Designing a minibinder for nucleoside 2-deoxyribosyltransferase

The target is nucleoside 2-deoxyribosyltransferase from a Thermococci archaeon.

Target sequence: MVICMKAIVCGSSSHLKELRKAQEFLSELGYEVIDQFDLNYTGKLFSPRDLEEIHSIVRHDISKVLEADIVFLLAENPSWGAAIEAMIAKQLGKKVVLMLKKERRRELGSPWPFVISDEILEY

Starting binder sequence: GSDDEEELIDFLADFYAEFIVAMNSGDFESFDFEKFLDNGNPREKRMLKNDLKFMLKMMEEAEERSGGDDDDLKKFIKQVKKYLKELDN

Backbone model:
């Protein structure tokens, strides 16, 4: 029996198509992919009166990151949530791997994804 | 152990839920940093301090990108800097 490493892709839910492609790529590499985007709130506007629901979503997302053995940060249009999740993962001792499309030639418009990541995976 | 991890995750989830609401709505005045300073254990406060230092850089990039037109974000950045000084003491 082969035990697969559990991987999670962190990124912006506004780019779900690219997130699903990254998840598929990791699955093809042999990872057991944890899906953080199983809650269907894409496009929903949240306000301060939704705080209890927002707390539940944030806790769900953090719990999924905790379940993972390794975190993959998708470099396309990073979000506040992805940055928070990646930083939490780092502080809990998990490896953070930056996923970059080869077309980007290791160039991004912001330095923080390179700063937080331990490794780069081109796909 | 795992009880310590779950307590930490609860603390961080509470903080980041309110942080995300503030960043998305622009209502920074209702954010109560002192609740988290008063209720966190030393590990939780240390992790929060490190996260806030990182998030502060991201907030400053966002404010710069706005061309200085987001006065509410400017005020929030000042509040975060203030609480970082308090956490450093």
């Amino acid at each position: 029996m082969v035990i697969c490493m559990k991987a999670i892709v962190c990124g912006s839910s506004s780019h779900l198509k690219e997130l699903r492609k990254a998840q598929e790529f990791l699955s093809e590499l042999g990872y057991e992919v944890i899906d953080q985007f199983d809650l269907n709130y894409t496009g929903k506007l949240f306000s301060p009166r939704d705080l209890e629901e927002i707390h539940s979503i944030v806790r769900h997302d953090i719990s999924k990151v905790l379940e993972a053995d390794i975190v993959f940060l998708l470099a396309e249009n990073p979000s506040w949530g992805a940055a928070i999740e990646a930083m939490i993962a780092k502080q809990l001792g998990k490896k953070v791997v930056l996923m970059l499309k080869k077309e980007r030639r290791r160039e991004l418009g912001s330095p923080w994804p390179f700063v937080i990541s331990d490794e780069i995976l081109e796909y | 152990g795992s009880d310590d991890e779950e307590e930490l995750i609860d603390f961080l989830a509470d903080f980041y839920a309110e942080f995300i609401v503030a960043m998305n709505s622009g209502d920074f005045e209702s954010f109560d940093f002192e609740k988290f300073l008063d209720n966190g254990n030393p590990r939780e406060k240390r992790m929060l301090k490190n996260d806030l230092k990182f998030m502060l850089k991201m907030m400053e990039e966002a404010e710069e990108r706005s061309g200085g037109d987001d006065d509410d974000l400017k005020k929030f950045i000042k509040q975060v800097k203030k609480y970082l000084k308090e956490l450093d003491n």

All structures here are computer models, and the binding outcomes are predicted from them rather than measured.

Problem: The starting binder is the first baseline, the best design so far. Does Met23Ile, in its first helix, help or hurt?

Solution: Neither, by prediction. Both side chains rest against the target's Trp80, so a branched hydrophobic residue seems to serve as well as a flexible one. Met23 stays.

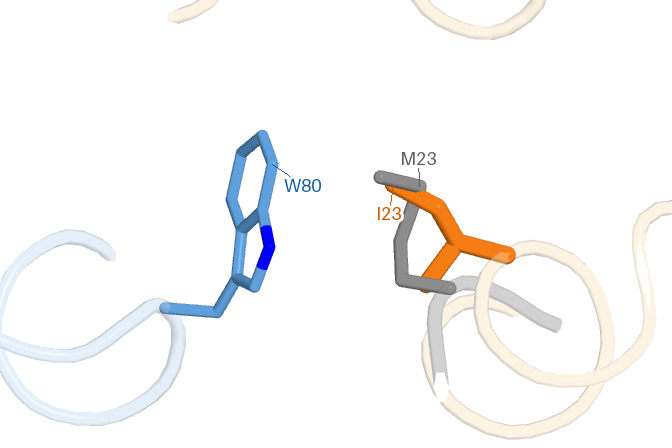
Met23Ile beside the target's Trp80, with the old side chain gray, the new one orange and target residues blue. Only one of the repeated predictions is pictured each time, with dashes for its possible hydrogen bonds; some don't hold up in repeat predictions, and the text doesn't count them.

Problem: Does Met58Tyr, in the binder's third helix, compromise binding relative to the baseline?

Solution: No, it is predicted to match it. Methionine reaches the target's Trp80, Ala83 and Trp112, while tyrosine keeps only Trp80. Its broad ring may make up the difference, but Met58 stays.

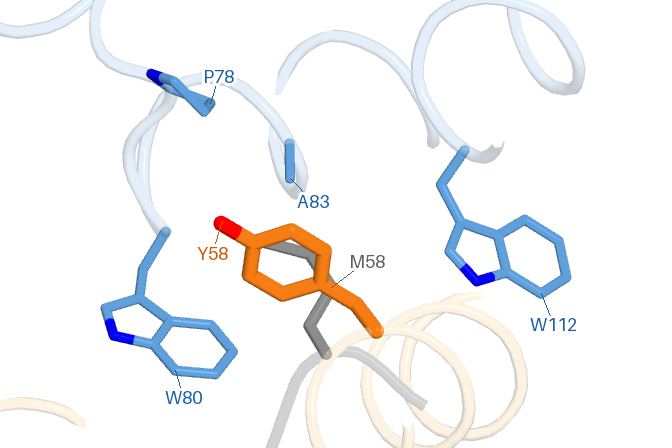
Met58Tyr with the target's Pro78, Trp80, Ala83 and Trp112.

Problem: Might the Glu18Arg variant, altered in the first helix, be expected to bind more poorly?

Solution: No; it should bind better. Both residues lie against the target's Leu51. The target's His55 gains a contact with binder Ala13 and loses its hydrogen bond to binder Asp14. These shifts do not clearly explain the gain, though reversing the charge may contribute. Arg18 joins the baseline.

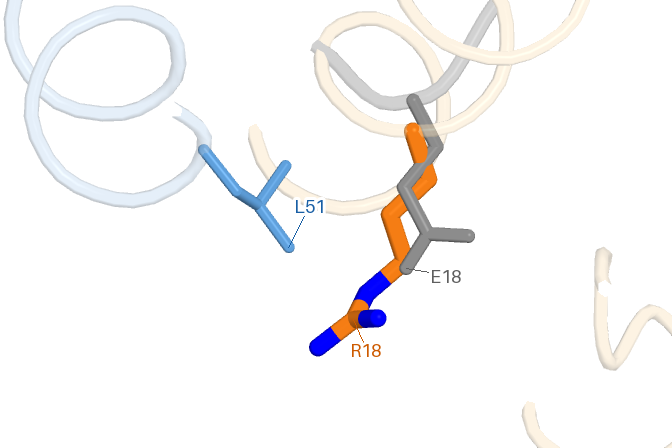
Glu18Arg beside the target's Leu51.

Problem: What does Lys57Asp, in the third helix, do to the strength of the complex?

Solution: Nothing notable in the model. Neither residue makes steady contact with the target, which probably explains why the charge can flip. Lys57 is retained.

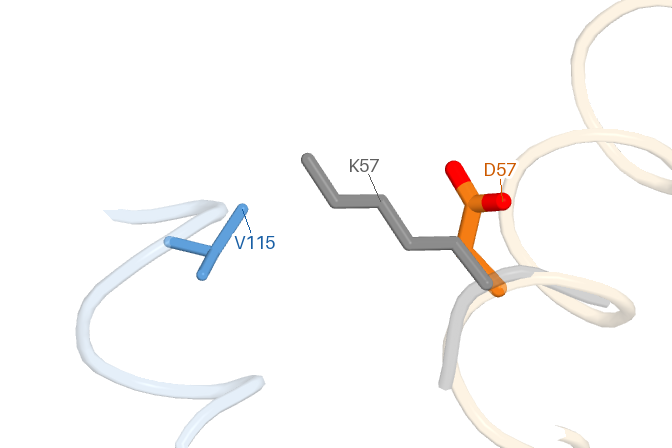
Lys57Asp near the target's Val115.

Problem: Does Leu12Ser, in the first helix, help or hurt?

Solution: It is predicted to hurt badly. Leucine nestles against the target's Ile88, whereas serine only grazes Ile62. Other contacts rearrange, with binder Tyr16 reaching Ile88 and binder Met47 losing the target's Leu92. A small polar residue probably leaves this hydrophobic patch underfilled. Leu12 stays.

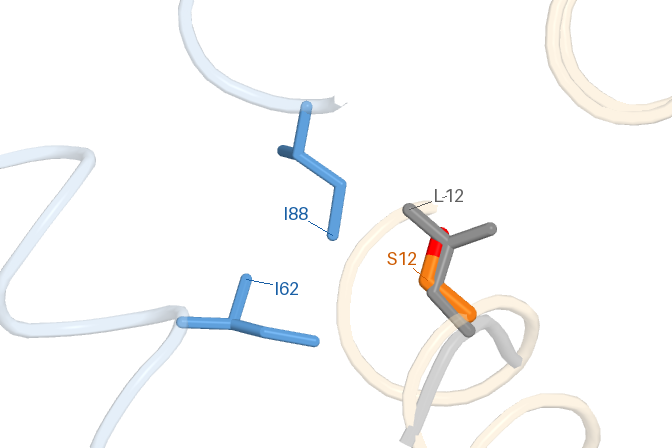
Leu12Ser with the target's Ile62 and Ile88.

Problem: Does the neighboring mutation Ala13Arg compromise binding?

Solution: Yes, severely, according to the prediction. Alanine fits against the target's His55, Val58 and Arg59, and with arginine the model finds no reliable placement for the binder. The long side chain likely lacks room and may repel Arg59. Ala13 stays.

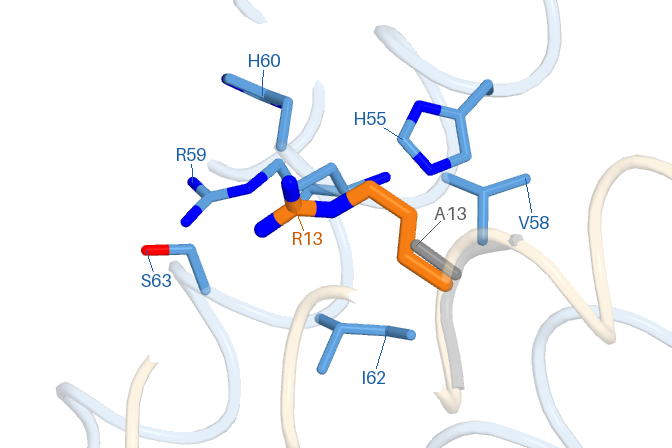
Ala13Arg overlaid on the baseline's pose, with the target's His55, Val58, Arg59, Ile62 and nearby residues.

Problem: Might the Asp51Met variant, altered in the third helix, be expected to bind more poorly?

Solution: No; it should bind better. Aspartate touches the target's Met87 and hydrogen-bonds to Gln91, while methionine gives up that bond and meets Ile88. Binder Tyr16 also gains contacts with the target's Val58 and Ile62 and a hydrogen bond to the Gly81 backbone, though binder Ile9 and Ala13 lose some contact. Removing a charge from hydrophobic surroundings plausibly outweighs the lost bond. Met51 is carried forward alongside Arg18.

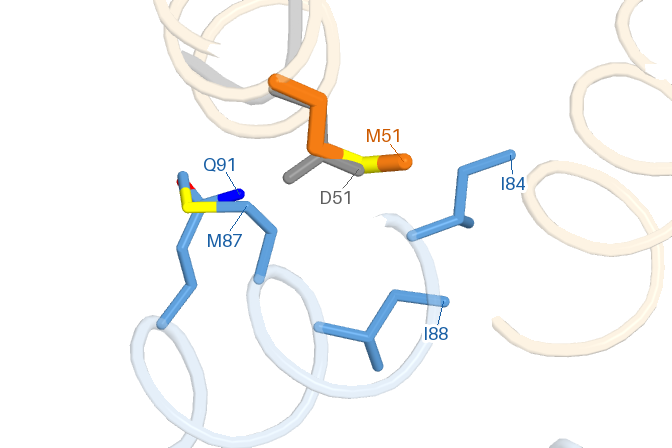
Asp51Met among the target's Ile84, Met87, Ile88 and Gln91.

Problem: What does Phe54Thr, one helical turn along, do to the strength of the complex?

Solution: It weakens the modeled complex greatly. Phenylalanine spans the target's Met87, Trp112 and Ile116, but threonine reaches only Met87. Binder Tyr16 also loses contacts, including a hydrogen bond to the target's Glu85. The ring appears to fill a space that threonine cannot, and Phe54 stays.

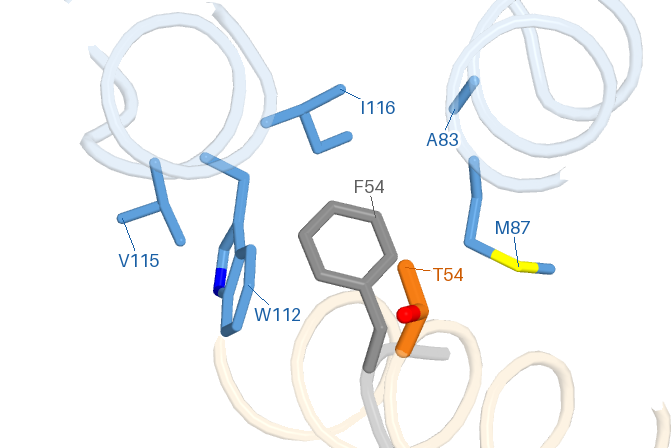
Phe54Thr with the target's Ala83, Met87, Trp112, Val115 and Ile116.

Problem: Does Asn24Glu, in the first helix, help or hurt?

Solution: Neither, the model suggests. Neither side chain engages the target steadily, so the added charge probably has little to act on. Asn24 is retained.

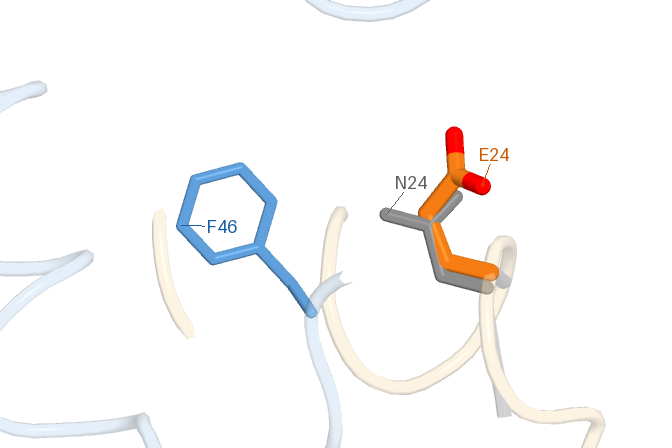
Asn24Glu near the target's Phe46.

Problem: Does Phe19Arg, in the same helix, compromise binding?

Solution: Yes, a large loss is predicted. Phenylalanine lies against the target's Trp80 and Ile84, while the arginine variant settles into no dependable binding position. A charge is probably costly on this nonpolar surface. Phe19 stays.

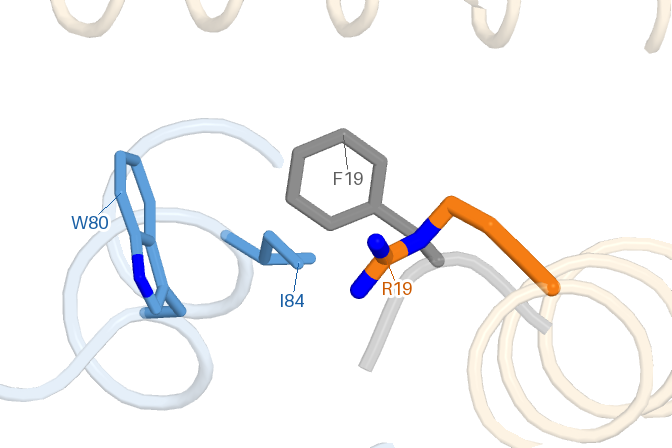
Phe19Arg with the target's Trp80 and Ile84.

Problem: Might the Met47Ile variant, altered in the third helix, be expected to bind more poorly?

Solution: Yes, poorer binding is expected. Methionine contacts the target's Gln91 and Leu92, and forms a backbone hydrogen bond with Gln91. Isoleucine still touches Gln91 but loses that bond and Leu92, while binder Ile20 gains the target's Ile54. Being hydrophobic is apparently not enough here, and shape may matter too. Met47 stays.

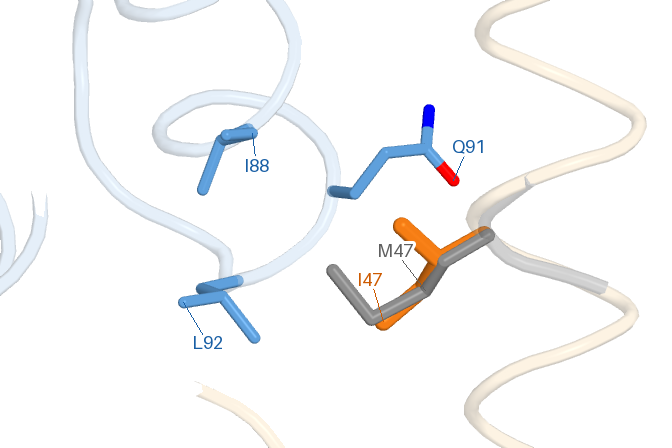
Met47Ile with the target's Ile88, Gln91 and Leu92.

Problem: What does Ala17Gln, in the first helix, do to the strength of the complex?

Solution: It is predicted to weaken it. Glutamine keeps alanine's contacts with the target's Ile54 and His55, and adds hydrogen bonds to His55 and the Leu51 backbone. However, binder Ala13, Arg18 and Ser25 lose their contacts with the target's His55, Leu51 and Pro48, respectively. The extra bulk may prop the helix away, costing more than the new bonds return. Ala17 stays.

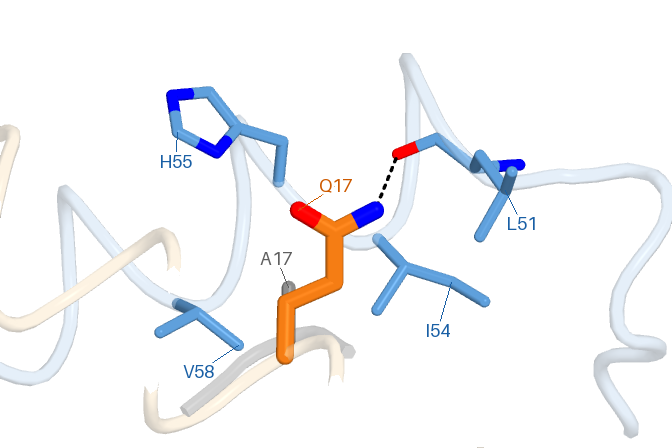
Ala17Gln with the target's Leu51, Ile54, His55 and Val58.

Problem: Does Met47Arg, in the third helix, help or hurt?

Solution: It hurts greatly in the prediction. Like isoleucine, arginine touches the target's Gln91 but loses the backbone hydrogen bond and Leu92. Despite new contacts elsewhere, binder Leu12 also leaves the target's Ile88, and binder Tyr16 leaves Val58 and Ile62. Together the two variants suggest that this site suits a side chain both unbranched and nonpolar. Met47 again stays.

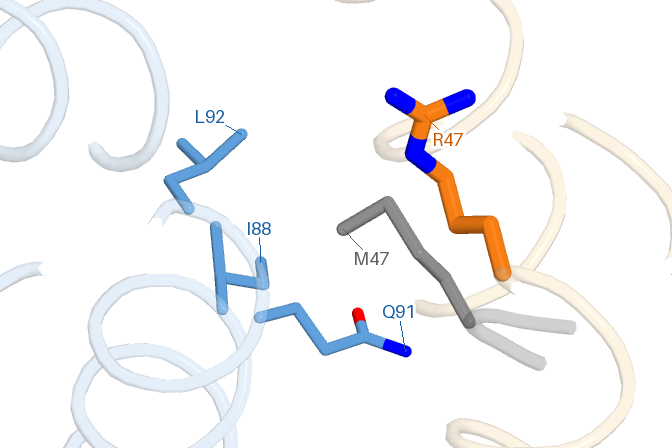
Met47Arg with the target's Ile88, Gln91 and Leu92.

Problem: Does Phe54Tyr, also in the third helix, compromise binding?

Solution: Yes, it is predicted to, though less than threonine does. Tyrosine keeps the target's Met87 but trades Trp112 and Ile116 for Val115. The hydroxyl may push the ring out of its hydrophobic seat, so the site seems to need the right polarity as well as size. Phe54 is kept.

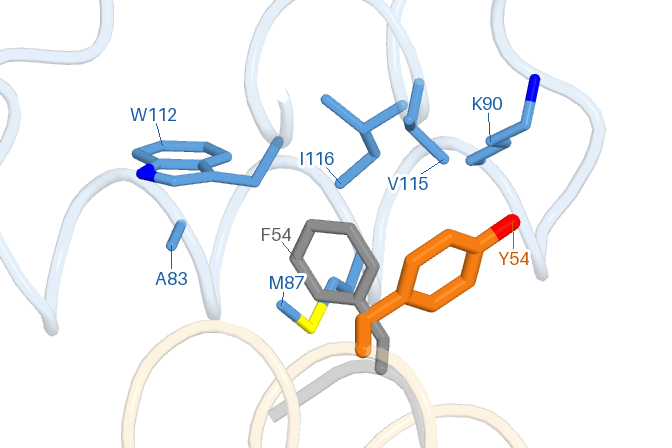
Phe54Tyr with the target's Met87, Trp112, Val115, Ile116 and nearby residues.

Problem: Might the Arg46His variant, altered in the third helix, be expected to bind more poorly?

Solution: No; binding should be similar. Either residue only brushes the target's Gln91, suggesting a peripheral position. Binder Glu61 loses contact with the target's Pro111 at no evident cost. Arg46 is retained.

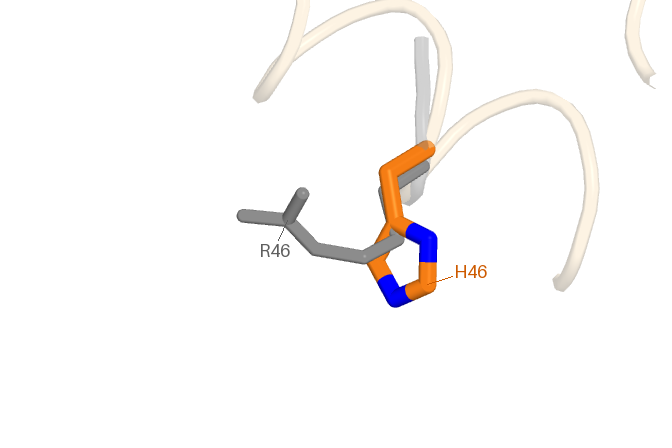
Arg46His, with no target residue near enough to be drawn.

Problem: What does Met55Leu, in the same helix, do to the strength of the complex?

Solution: It strengthens the modeled complex. In the baseline, methionine contacts the target's Ile84, while leucine contacts both Ile84 and Trp80. Its branched, less flexible side chain may fit between them more snugly. Leu55 joins Arg18 and Met51 in the baseline.

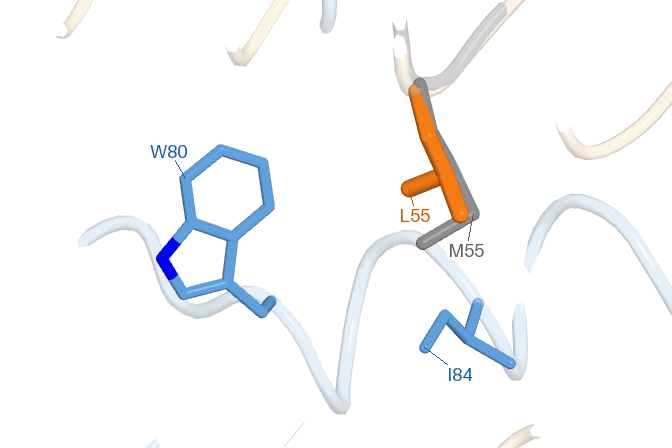
Met55Leu with the target's Trp80 and Ile84.

Problem: Does Ile20Val, in the first helix, help or hurt?

Solution: Neither, as computed. Isoleucine leans on the target's Trp80, while the shorter valine only skims Trp80, Gly81 and Ile84. Other binder residues cover Trp80, which may soften the loss. Ile20 stays.

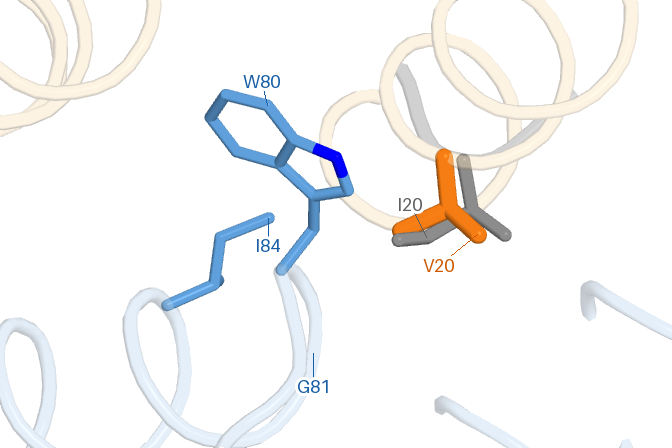
Ile20Val with the target's Trp80, Gly81 and Ile84.

Problem: Does Met59Leu, in the third helix, compromise binding?

Solution: No, it is expected to match the baseline. Both residues sit against the target's Trp80, so leucine adds no new contact here as it does at position 55. Met59 is retained.

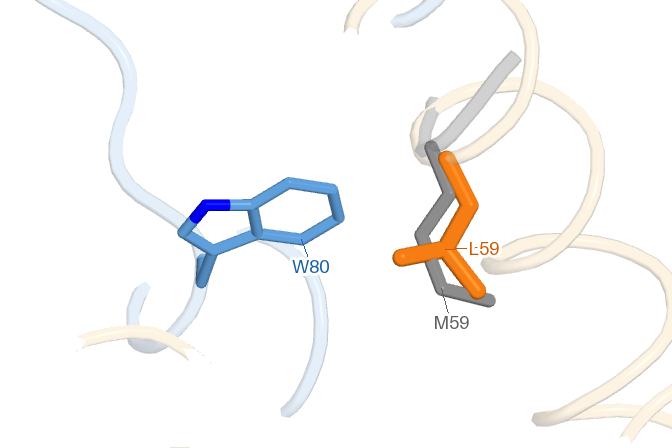
Met59Leu beside the target's Trp80.

Problem: Might the Arg65Lys variant, altered in the third helix, be expected to bind more poorly?

Solution: No; binding should be similar. Arginine hydrogen-bonds to the backbone of the target's loop residue Gly109, which lysine scarcely reaches, and binder Glu61 loses the target's Pro111. These contacts seem to contribute little, perhaps because water can replace them. Arg65 stays.

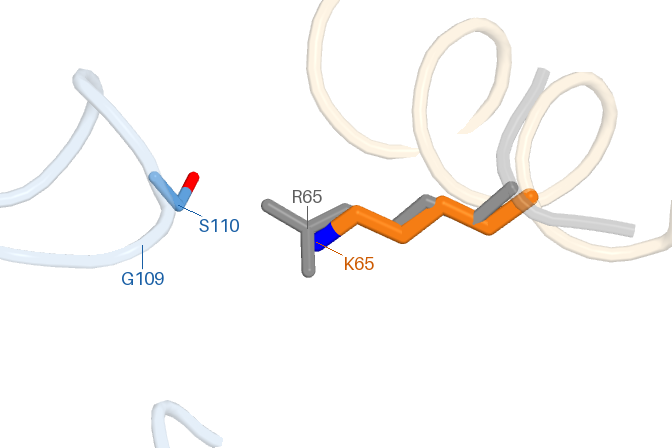
Arg65Lys with the target's Gly109 and Ser110.

The best design overall carries Glu18Arg, Asp51Met and Met55Leu. It is predicted to bind far better than the starting binder, with a confidently modeled interface.

Final binder sequence: GSDDEEELIDFLADFYARFIVAMNSGDFESFDFEKFLDNGNPREKRMLKNMLKFLLKMMEEAEERSGGDDDDLKKFIKQVKKYLKELDN

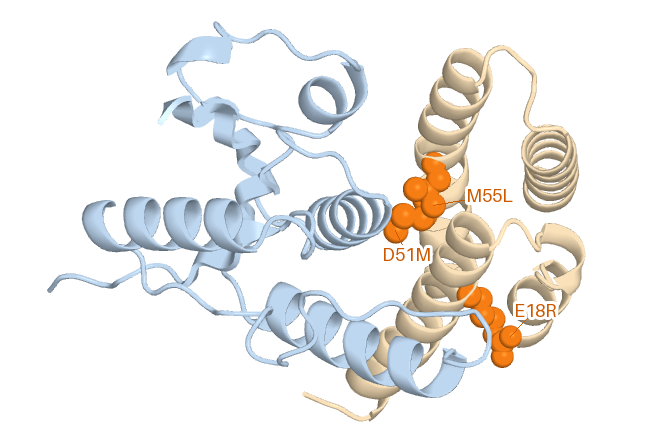
The final complex, with the target pale blue, the binder pale orange and the side chains changed from the start as orange spheres.

For this target, the predictions favor a largely hydrophobic face built from the binder's first and third helices. Binder Leu12, Phe19, Met51 and Leu55 cover the target's Trp80, Ile84, Met87 and Ile88. Phenylalanine is preferred at binder position 54, against the target's Met87, Trp112 and Ile116, and methionine at 47, against Gln91 and Leu92. Alanine is favored at binder positions 13 and 17, close to the target's His55, and arginine over glutamate at 18, for less clear reasons.

Binder Tyr16 hydrogen-bonds to the target's Gly81 and Glu85, and binder Glu6 and Asp10 form salt bridges with the target's Arg59, though none of these is tested by mutation. Binder positions 20, 23, 58 and 59 accept the largely nonpolar alternatives tried, and the peripheral positions 24, 46, 57 and 65 accept polar swaps.

The predictions argue against shrinking the hydrophobic anchors, putting charges or hydroxyls in their place, or enlarging the two alanines. They also disfavor gaining a hydrogen bond at the expense of close packing.